# Shaping a minibinder against a DUF2480 family protein

The starting design was a 76-residue minibinder that set three helices against the loops of its target, a DUF2480 family protein from a Saprospirales bacterium. All structures and binding outcomes described here were computed, and none was measured.

Target sequence: MNTEKTLVNKVAASGLITIDLENFYPKEEWVELDIAEFLFKGLIVKEADFREKVSQKDWSQYAGKHLRIFCSADAIIPPWAYMLISKHAHEQVYSIGFGSKEKLIEKLMLKNMEQHLMDNDYRDKRILIKGCSTVKTPEEVYFAITAALLPICKSLMYGEACSNVPIYKQPIRRKVKN

Starting binder sequence: GAEAERRRKQRKLRAKLETMKLKDVKFLERLYEEDLRRLRRAGKGEEAEIALREMQLETTRQVIAEKEANGETVDQ

Here is the predicted structure of the unmutated complex.
């Protein structure tokens, strides 16, 4: 019955720092908007018509949420149309993006990870990367966090403190000469 | 499969175009032409999108020809 206590003490003594990737997972509610609703006859972005429909929409329904934008129509969407949608949503939404939910989750996790690494100094630290326990971690998050930490960390491992896979260990420093 | 899905998309497109003013159908023709030129310049990786735009452009041109044959003008 002392194994858990011993493992906890061993981790504390080693100075091992855990980065739990689940902490980067977006936590706000998701909502979707199909921009086909702004198209003339479901086919065309006509500028005046599009502007009017976008301006008349109740954007407050998306307040504080992750807004996923997609288009169900096989229509040509001019780039300024996305800019106009982003402008109207900006003050309401927590985030906005175009594409699959999986792609947007990856983008948000990468952003949150980057902010975390800006806010915390991992130089010369021994680091354990813990994957998400309740959701699938996008593969790109593992590549990105590894690339960010390799230049600065003392060591990098994946898994749990007591059951881990070593990834990198900084070379031992040369002896000081007289 | 993929061919059946394309035929469904074509039928839906034609039905919508037939209800539209000739002016708007000609505007759409220009959009499809411009986007197809862009996609062809981009080249690799755009084959499916090129095929979609080619179907859309051909269908649009057929509807234009039919509307003009029926006496429609851009002023209507």
């Amino acid at each position: 019955m002392n194994t858990e206590k011993t493992l906890v003490n061993k981790v504390a003594a080693s100075g091992l720092i855990t980065i739990d990737l689940e902490n980067f997972y977006p936590k706000e509610e998701w909502v979707e908007l199909d921009i086909a609703e702004f198209l003339f006859k479901g086919l065309i972005v006509k500028e005046a018509d599009f502007r009017e429909k976008v301006s008349q929409k109740d954007w407050s329904q998306y307040a504080g949420k992750h807004l996923r934008i997609f288009c169900s129509a096989d229509a040509i969407i001019p780039p300024w149309a996305y800019m106009l949608i982003s402008k109207h949503a900006h003050e309401q939404v927590y985030s906005i993006g175009f594409g699959s939910k999986e792609k947007l989750i990856e983008k948000l996790m990468l952003k949150n990870m980057e902010q975390h690494l800006m806010d915390n100094d991992y130089r010369d630290k021994r680091i354990l990367i813990k994957g998400c326990s309740t959701v699938k971690t996008p593969e790109e998050v593992y590549f990105a966090i590894t690339a960010a930490l390799l230049p600065i960390c003392k060591s990098l491992m994946y898994g749990e403190a007591c059951s881990n896979v070593p990834i990198y260990k900084q070379p031992i420093r040369r002896k000081v000469k007289n | 499969g993929a061919e059946a899905e394309r035929r469904r998309k074509q039928r839906k497109l034609r039905a919508k175009l037939e209800t539209m003013k000739l002016k708007d159908v000609k505007f759409l023709e220009r959009l499809y032409e411009e986007d197809l030129r862009r996609l062809r310049r981009a080249g690799k990786g755009e084959e499916a999108e090129i095929a979609l735009r080619e179907m859309q452009l051909e269908t649009t041109r057929q509807v234009i020809a039919e509307k003009e044959a029926n006496g429609e003008t851009v002023d209507q």

Binder helix 1 lay against target Leu43 and formed a salt bridge from Lys9 to target Asp74. Helix 2 ran across target Phe40, Ile44 and Ile76, pairing its Asp24 with target Lys46. Helix 3 met target Asp74 and Ile76. Each candidate was built from, and compared with, the best design so far, called the template.

## 1. T19V and R53M

T19V with R53M left predicted affinity about the same. In binder helix 3, Met53 rested on target Ile76 as arginine had, while Val19 in helix 1 lost threonine's faint contact with target Lys41. The binder moved, and its Asp24 switched salt-bridge partners from target Lys46 to Lys41. The starting design remained the template.

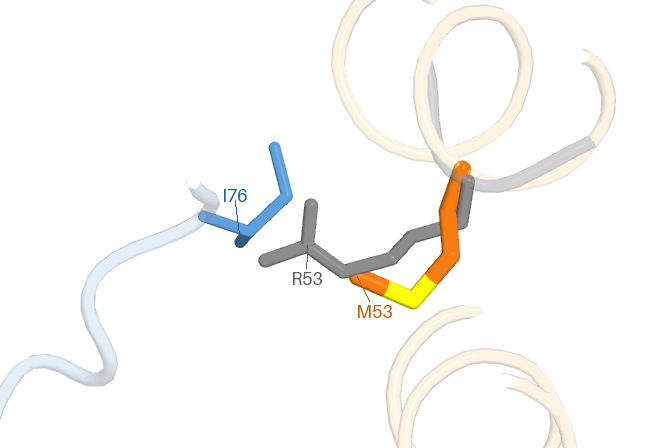
R53M near target Ile76, with the old binder overlaid on the new pose, the old side chain gray, the new one orange and the target blue. These views use one predicted model apiece and draw its polar contacts as dashes; the text counts only contacts that most of the models share.

## 2. D35L

With D35L, predicted affinity was far lower. Asp35 in binder helix 2 had touched target Ile76, a plausible partner for leucine. However, this candidate could not be placed reliably on the target, so there were no new contacts to explain the loss.

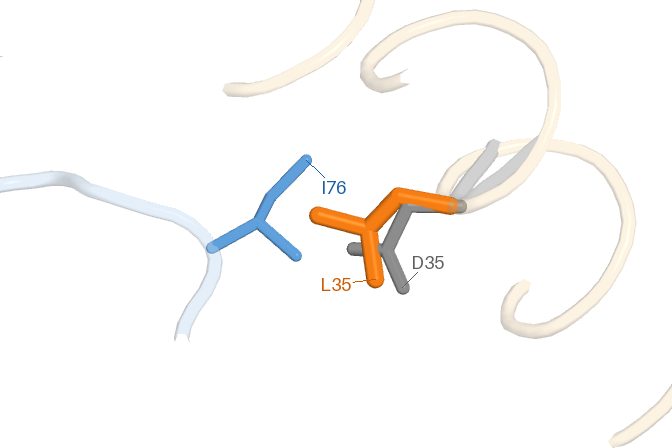
D35L near target Ile76, with the candidate overlaid on the earlier pose.

## 3. K9H

The replacement K9H lowered predicted affinity. Binder Lys9 had formed a salt bridge with target Asp74, whereas histidine hardly reached it. Being shorter and mostly uncharged, histidine was probably a poorer partner for the carboxylate.

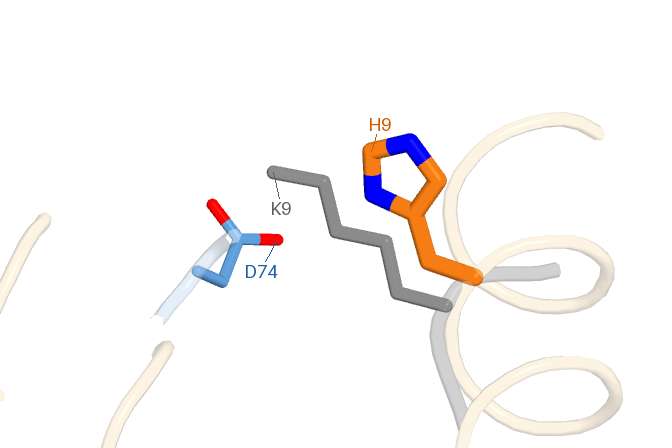
K9H beside target Asp74.

## 4. F27E

Predicted affinity was higher with F27E, and this candidate became the template. In binder helix 2, Phe27 had leaned on target Ile44. Glu27 instead lay against target Phe40 and formed a salt bridge with target Lys46, while binder Asp24 turned from that lysine to target Lys41. Giving each lysine its own acidic partner apparently outweighed the loss of contacts by binder Tyr32 and Leu52.

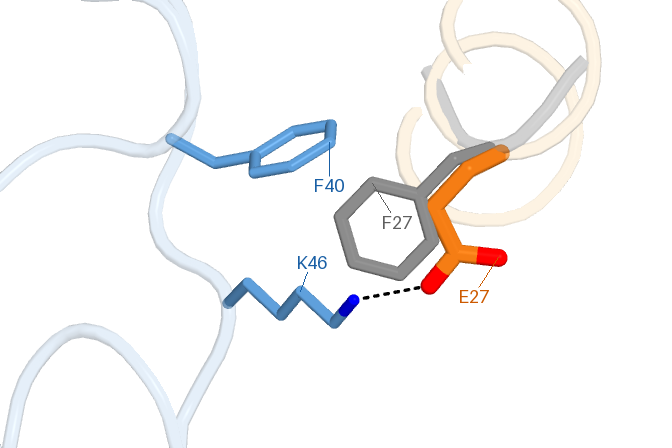
F27E with target Phe40 and Lys46, the old binder overlaid on the new pose.

## 5. K9R and D24S

Together, K9R and D24S gave much lower predicted affinity. Binder Arg9 preserved the salt bridge to target Asp74, but the short, neutral Ser24 lost the one to target Lys41. That missing charge pair was the likelier cause, although neither replacement was tested alone.

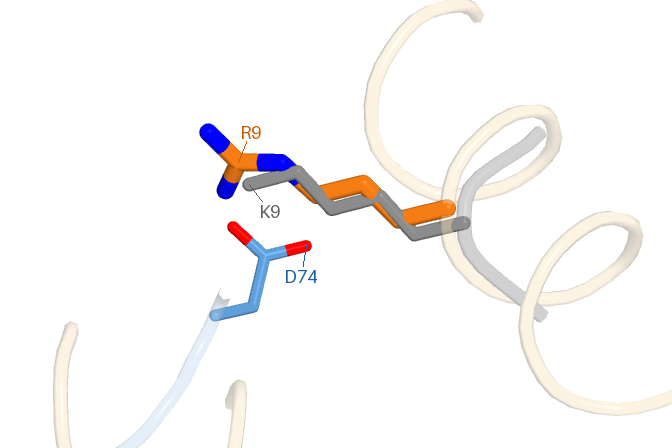
K9R beside target Asp74.

## 6. E27F and R41A

The candidate carrying E27F and R41A had lower predicted affinity. Binder position 41 made no lasting target contact either way. Phe27 returned to target Ile44, the binder shifted, and its Asp24 went back from target Lys41 to Lys46. The loss plausibly came from again having one acid for two lysines.

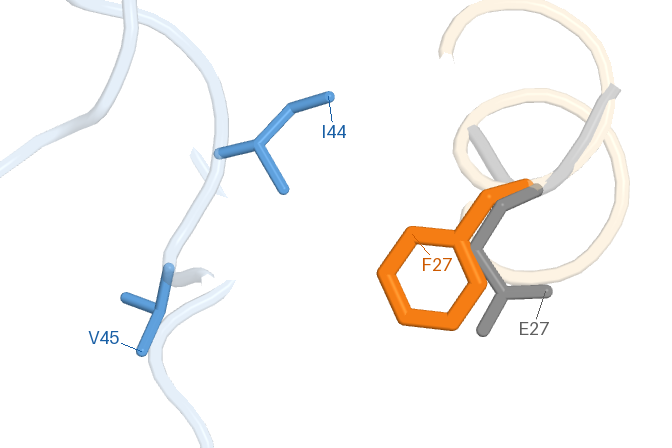
E27F with target Ile44 and Val45, the old binder overlaid on the new pose.

## 7. L31V and E49W

Predicted affinity fell sharply with L31V and E49W. Leu31 in binder helix 2 had spanned target Phe40, Ile44 and Lys46, and the shorter valine reached only Ile44. Trp49 in helix 3 settled against target Ala75 and Ile76, while binder Asp35 and Arg53 lost contacts with that loop. Lost packing, crowding by tryptophan, or both could have been responsible.

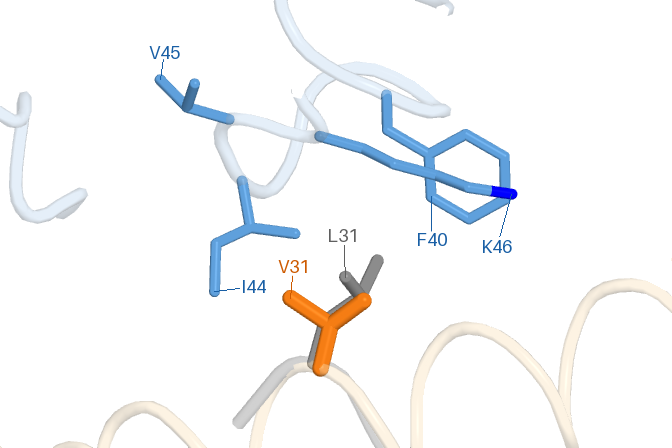
L31V among target Phe40, Ile44, Val45 and Lys46.

## 8. D35L

On the template containing Glu27, D35L left predicted affinity essentially unchanged and was not kept. Leucine touched target Ile44 and Ile76 as aspartate had, and binder Leu39 and Glu49 gained contact with Ile76. The contrast with candidate 2 showed how much a replacement's effect could depend on the surrounding sequence.

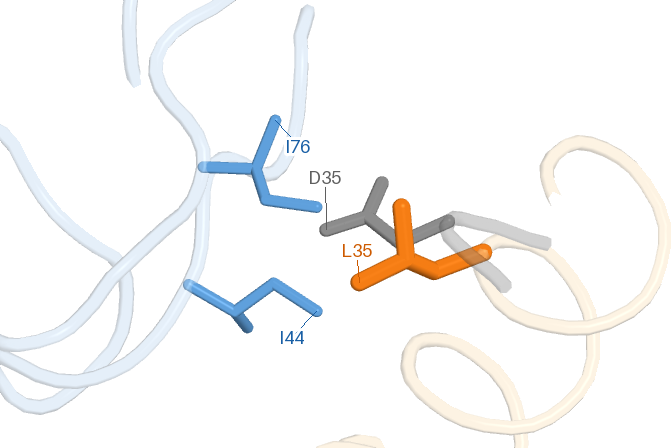
D35L with target Ile44 and Ile76.

## 9. M20L and D35L

Combining M20L with D35L raised predicted affinity, and both entered the template. Leu20, in the loop after binder helix 1, lay against target Lys41 as methionine had. Leu35 offered target Ile44 and Ile76 a nonpolar partner, and binder Arg53 gained a salt bridge to target Asp74. Comparison with candidate 8 pointed to M20L as the difference, at least alongside Leu35, though its unchanged contact did not explain why.

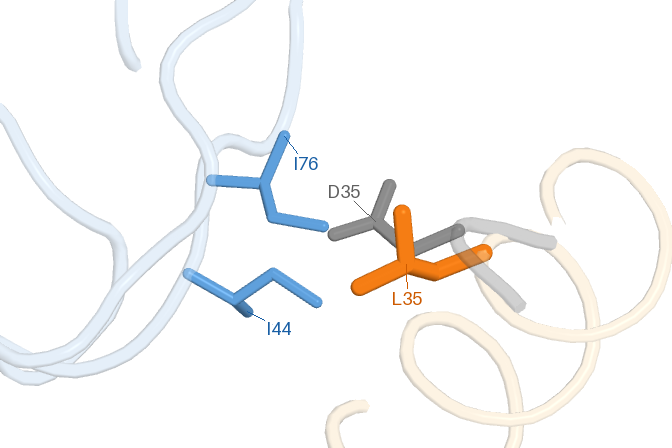
D35L beside target Ile44 and Ile76.

## 10. E27R and L35S

E27R and L35S made predicted affinity far lower. Binder Arg27 met target Ile44 and hydrogen-bonded to the backbone of target Val45, but could not pair with target Lys46. The small, polar Ser35 only grazed target Ile76. The binder also moved, and its Asp24 lost target Lys41. Both the charge reversal and the reduced nonpolar contact may have contributed.

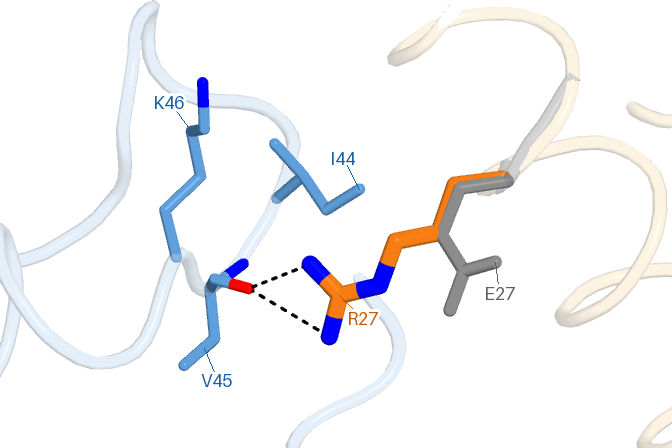
E27R with target Ile44, Val45 and Lys46, the old binder overlaid on the new pose.

## 11. L31W

L31W alone produced a large drop in predicted affinity. Binder Trp31 kept target Ile44 and Lys46 but lost Phe40. Nearby, binder Asp24 also parted from target Phe40, and Leu35 from target Ile44. The indole ring was probably too bulky for a space that leucine had fitted.

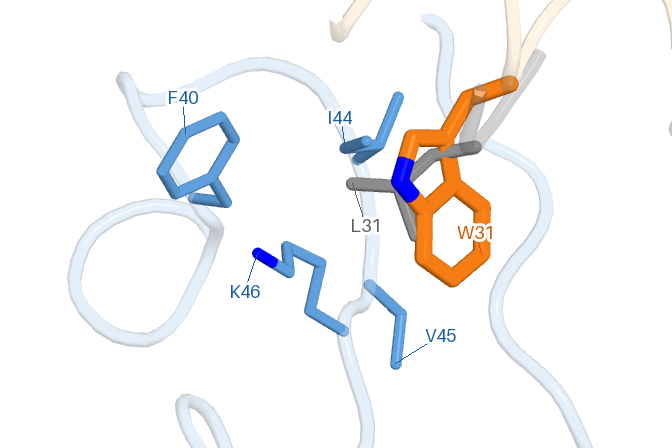
L31W among target Phe40, Ile44, Val45 and Lys46.

## 12. K9R, L28N and R53F

Predicted affinity was much lower with K9R, L28N and R53F. Binder Arg9 again kept the bridge to target Asp74. In helix 2, polar Asn28 retained target Leu43 but lost leucine's contact with target Phe40. Binder Phe53 lay on target Ala75 and Ile76, giving up arginine's salt bridge and backbone hydrogen bond to target Asp74. Poorer coverage of Phe40 was one possible cause, but the three effects could not be separated.

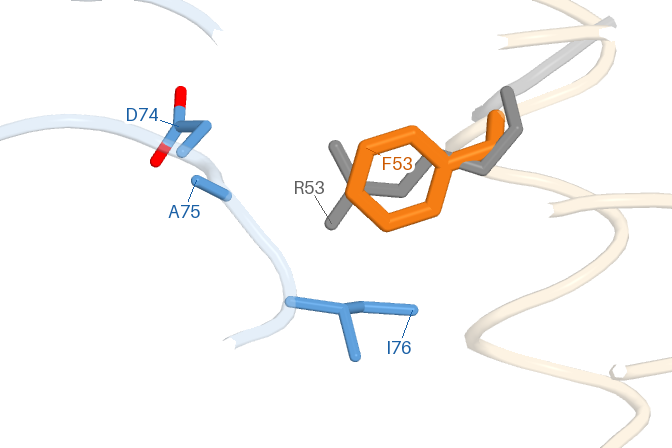
R53F with target Asp74, Ala75 and Ile76.

## 13. L17A, E46M and R53A

L17A, E46M and R53A yielded higher predicted affinity, and all three were carried forward. Binder Ala17 lost a marginal contact with target Leu43, and binder loop position 46 stayed off the interface. Ala53 gave up arginine's bonds to target Asp74 and scarcely reached target Ile76. Meanwhile, binder Arg8 took over Lys9's salt bridge to Asp74, and binder Leu52 came against Ile76. Removing a long side chain may have let its neighbours settle better, though no single replacement could be credited.

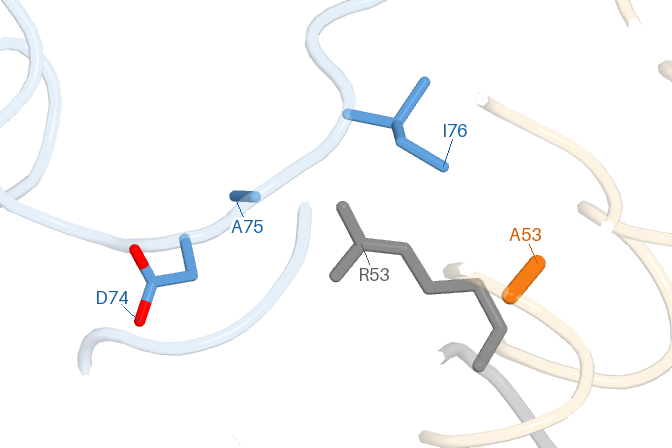
R53A with target Asp74, Ala75 and Ile76.

## 14. K16L, L31M and A53L

With K16L, L31M and A53L, predicted affinity declined. Binder Leu16 still met target Leu43, and Met31 kept leucine's partners. Binder Leu53 now pressed on target Ile76 while Leu52 lost it, suggesting competition for the same surface. Binder Asp24 also lost target Phe40, and the cause remained unresolved.

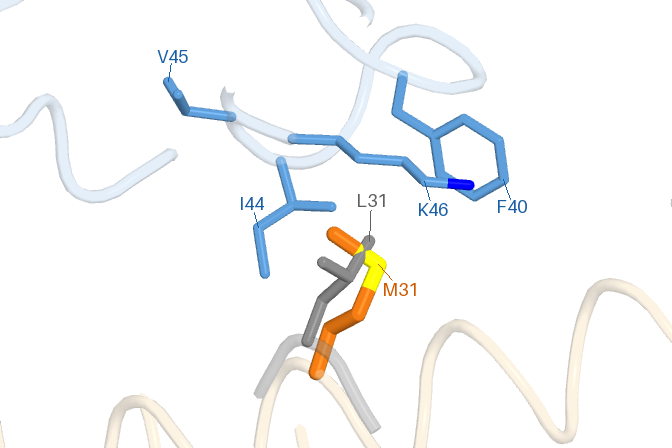
L31M among target Phe40, Ile44, Val45 and Lys46.

## 15. E27F

By itself, E27F lowered predicted affinity. Binder Phe27 touched both target Phe40 and Lys46 but could not form glutamate's salt bridge, and binder Asp24 slipped off Phe40. Along with candidates 4 and 6, this suggested that charge pairing mattered more here than aromatic surface.

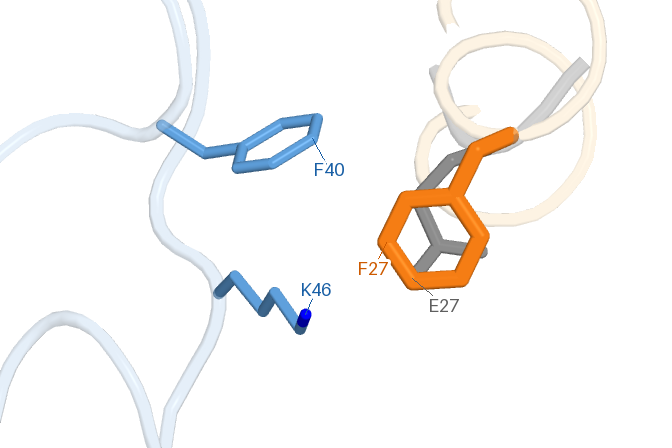
E27F with target Phe40 and Lys46.

## 16. L31M, E49Y and L52R

Far lower predicted affinity followed L31M, E49Y and L52R. Binder Met31 retained the same partners, and Tyr49 lay on target Ile76 as glutamate had. Binder Arg52 added a salt bridge to target Asp74 and a hydrogen bond to the backbone of target Ala75. However, binder Arg8 lost its bridge to Asp74, and Asp24 lost target Phe40. The new charge pair may simply have displaced an old one, but the contacts did not account for so large a drop.

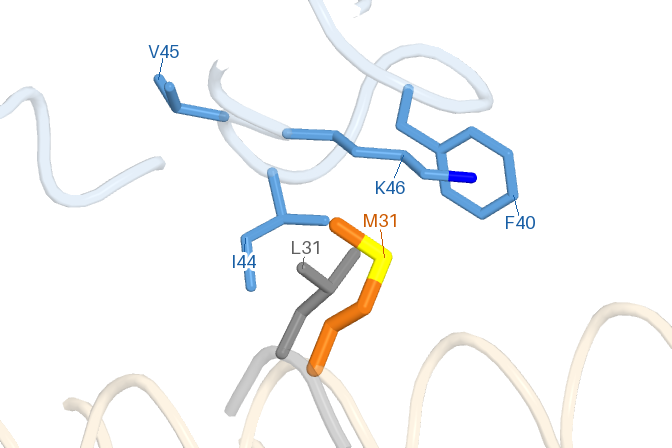
L31M beside target Phe40, Ile44, Val45 and Lys46.

## 17. D24N, L31I and E49G

The candidate with D24N, L31I and E49G had much lower predicted affinity. Neutral Asn24 on the binder still touched target Lys41 but lost the salt bridge, as well as the contact with target Phe40. Binder Ile31 kept leucine's partners, while Gly49 nearly lost target Ile76. The missing charge echoed candidate 5, although isoleucine's different branching or glycine's weak helix preference could also have mattered.

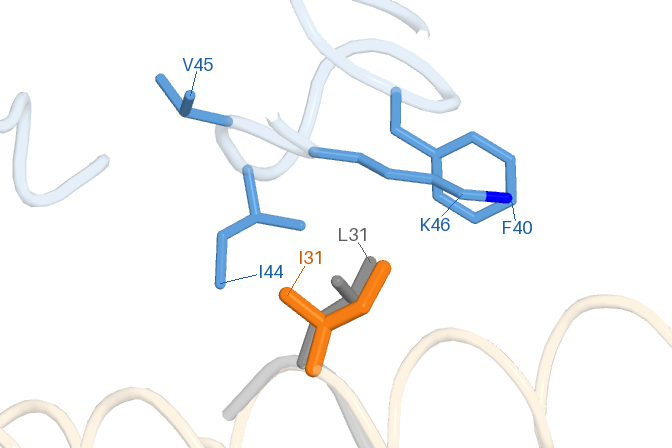
L31I among target Phe40, Ile44, Val45 and Lys46.

## The final design

Candidate 13 was the best overall, carrying L17A, M20L, F27E, D35L, E46M and R53A. Its predicted affinity was far higher than the starting design's, and its interface was modelled with confidence.

Final binder sequence: GAEAERRRKQRKLRAKAETLKLKDVKELERLYEELLRRLRRAGKGMEAEIALAEMQLETTRQVIAEKEANGETVDQ

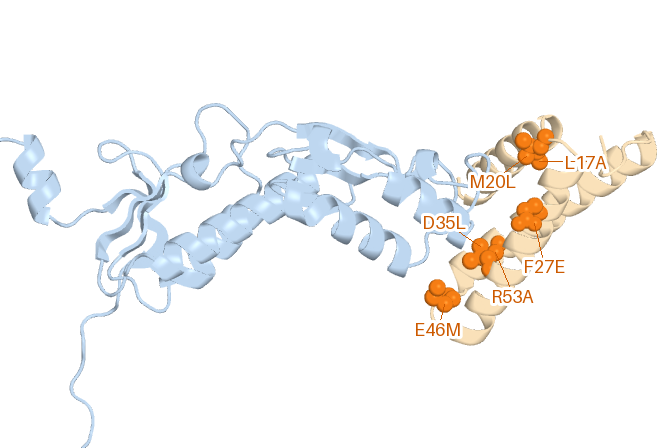
The final complex, with the target pale blue, the binder pale orange and side chains that differ from the start as orange spheres.

## What this target wants from a binder

The predictions favored two acids on binder helix 2, with Asp24 facing target Lys41 and Glu27 facing target Lys46. Beside them, binder Leu28, Leu31 and Leu35 covered the nonpolar surface of target Phe40, Leu43, Ile44 and Ile76, while loop residue Leu20 lay along target Lys41. Leu35 was tolerated only once Glu27 was present. Every candidate that replaced Leu31 had lower predicted affinity, although only tryptophan was tested alone.

Around target Asp74, the favored arrangement placed basic Arg8 and Lys9 on binder helix 1, with binder Lys12 and Gln56 hydrogen-bonding to the backbones of target Ser72 and Asp74, respectively. Binder Glu49 and Leu52 met target Ile76, next to a small Ala53.

The predictions argued against histidine at binder position 9, a bulky ring at 31 and loss of the acid at 27. With less certainty, because the evidence came from combined replacements, they also disfavored a neutral residue at 24, small neutral polar residues at 28 or 35, and larger side chains crowding target Ile76.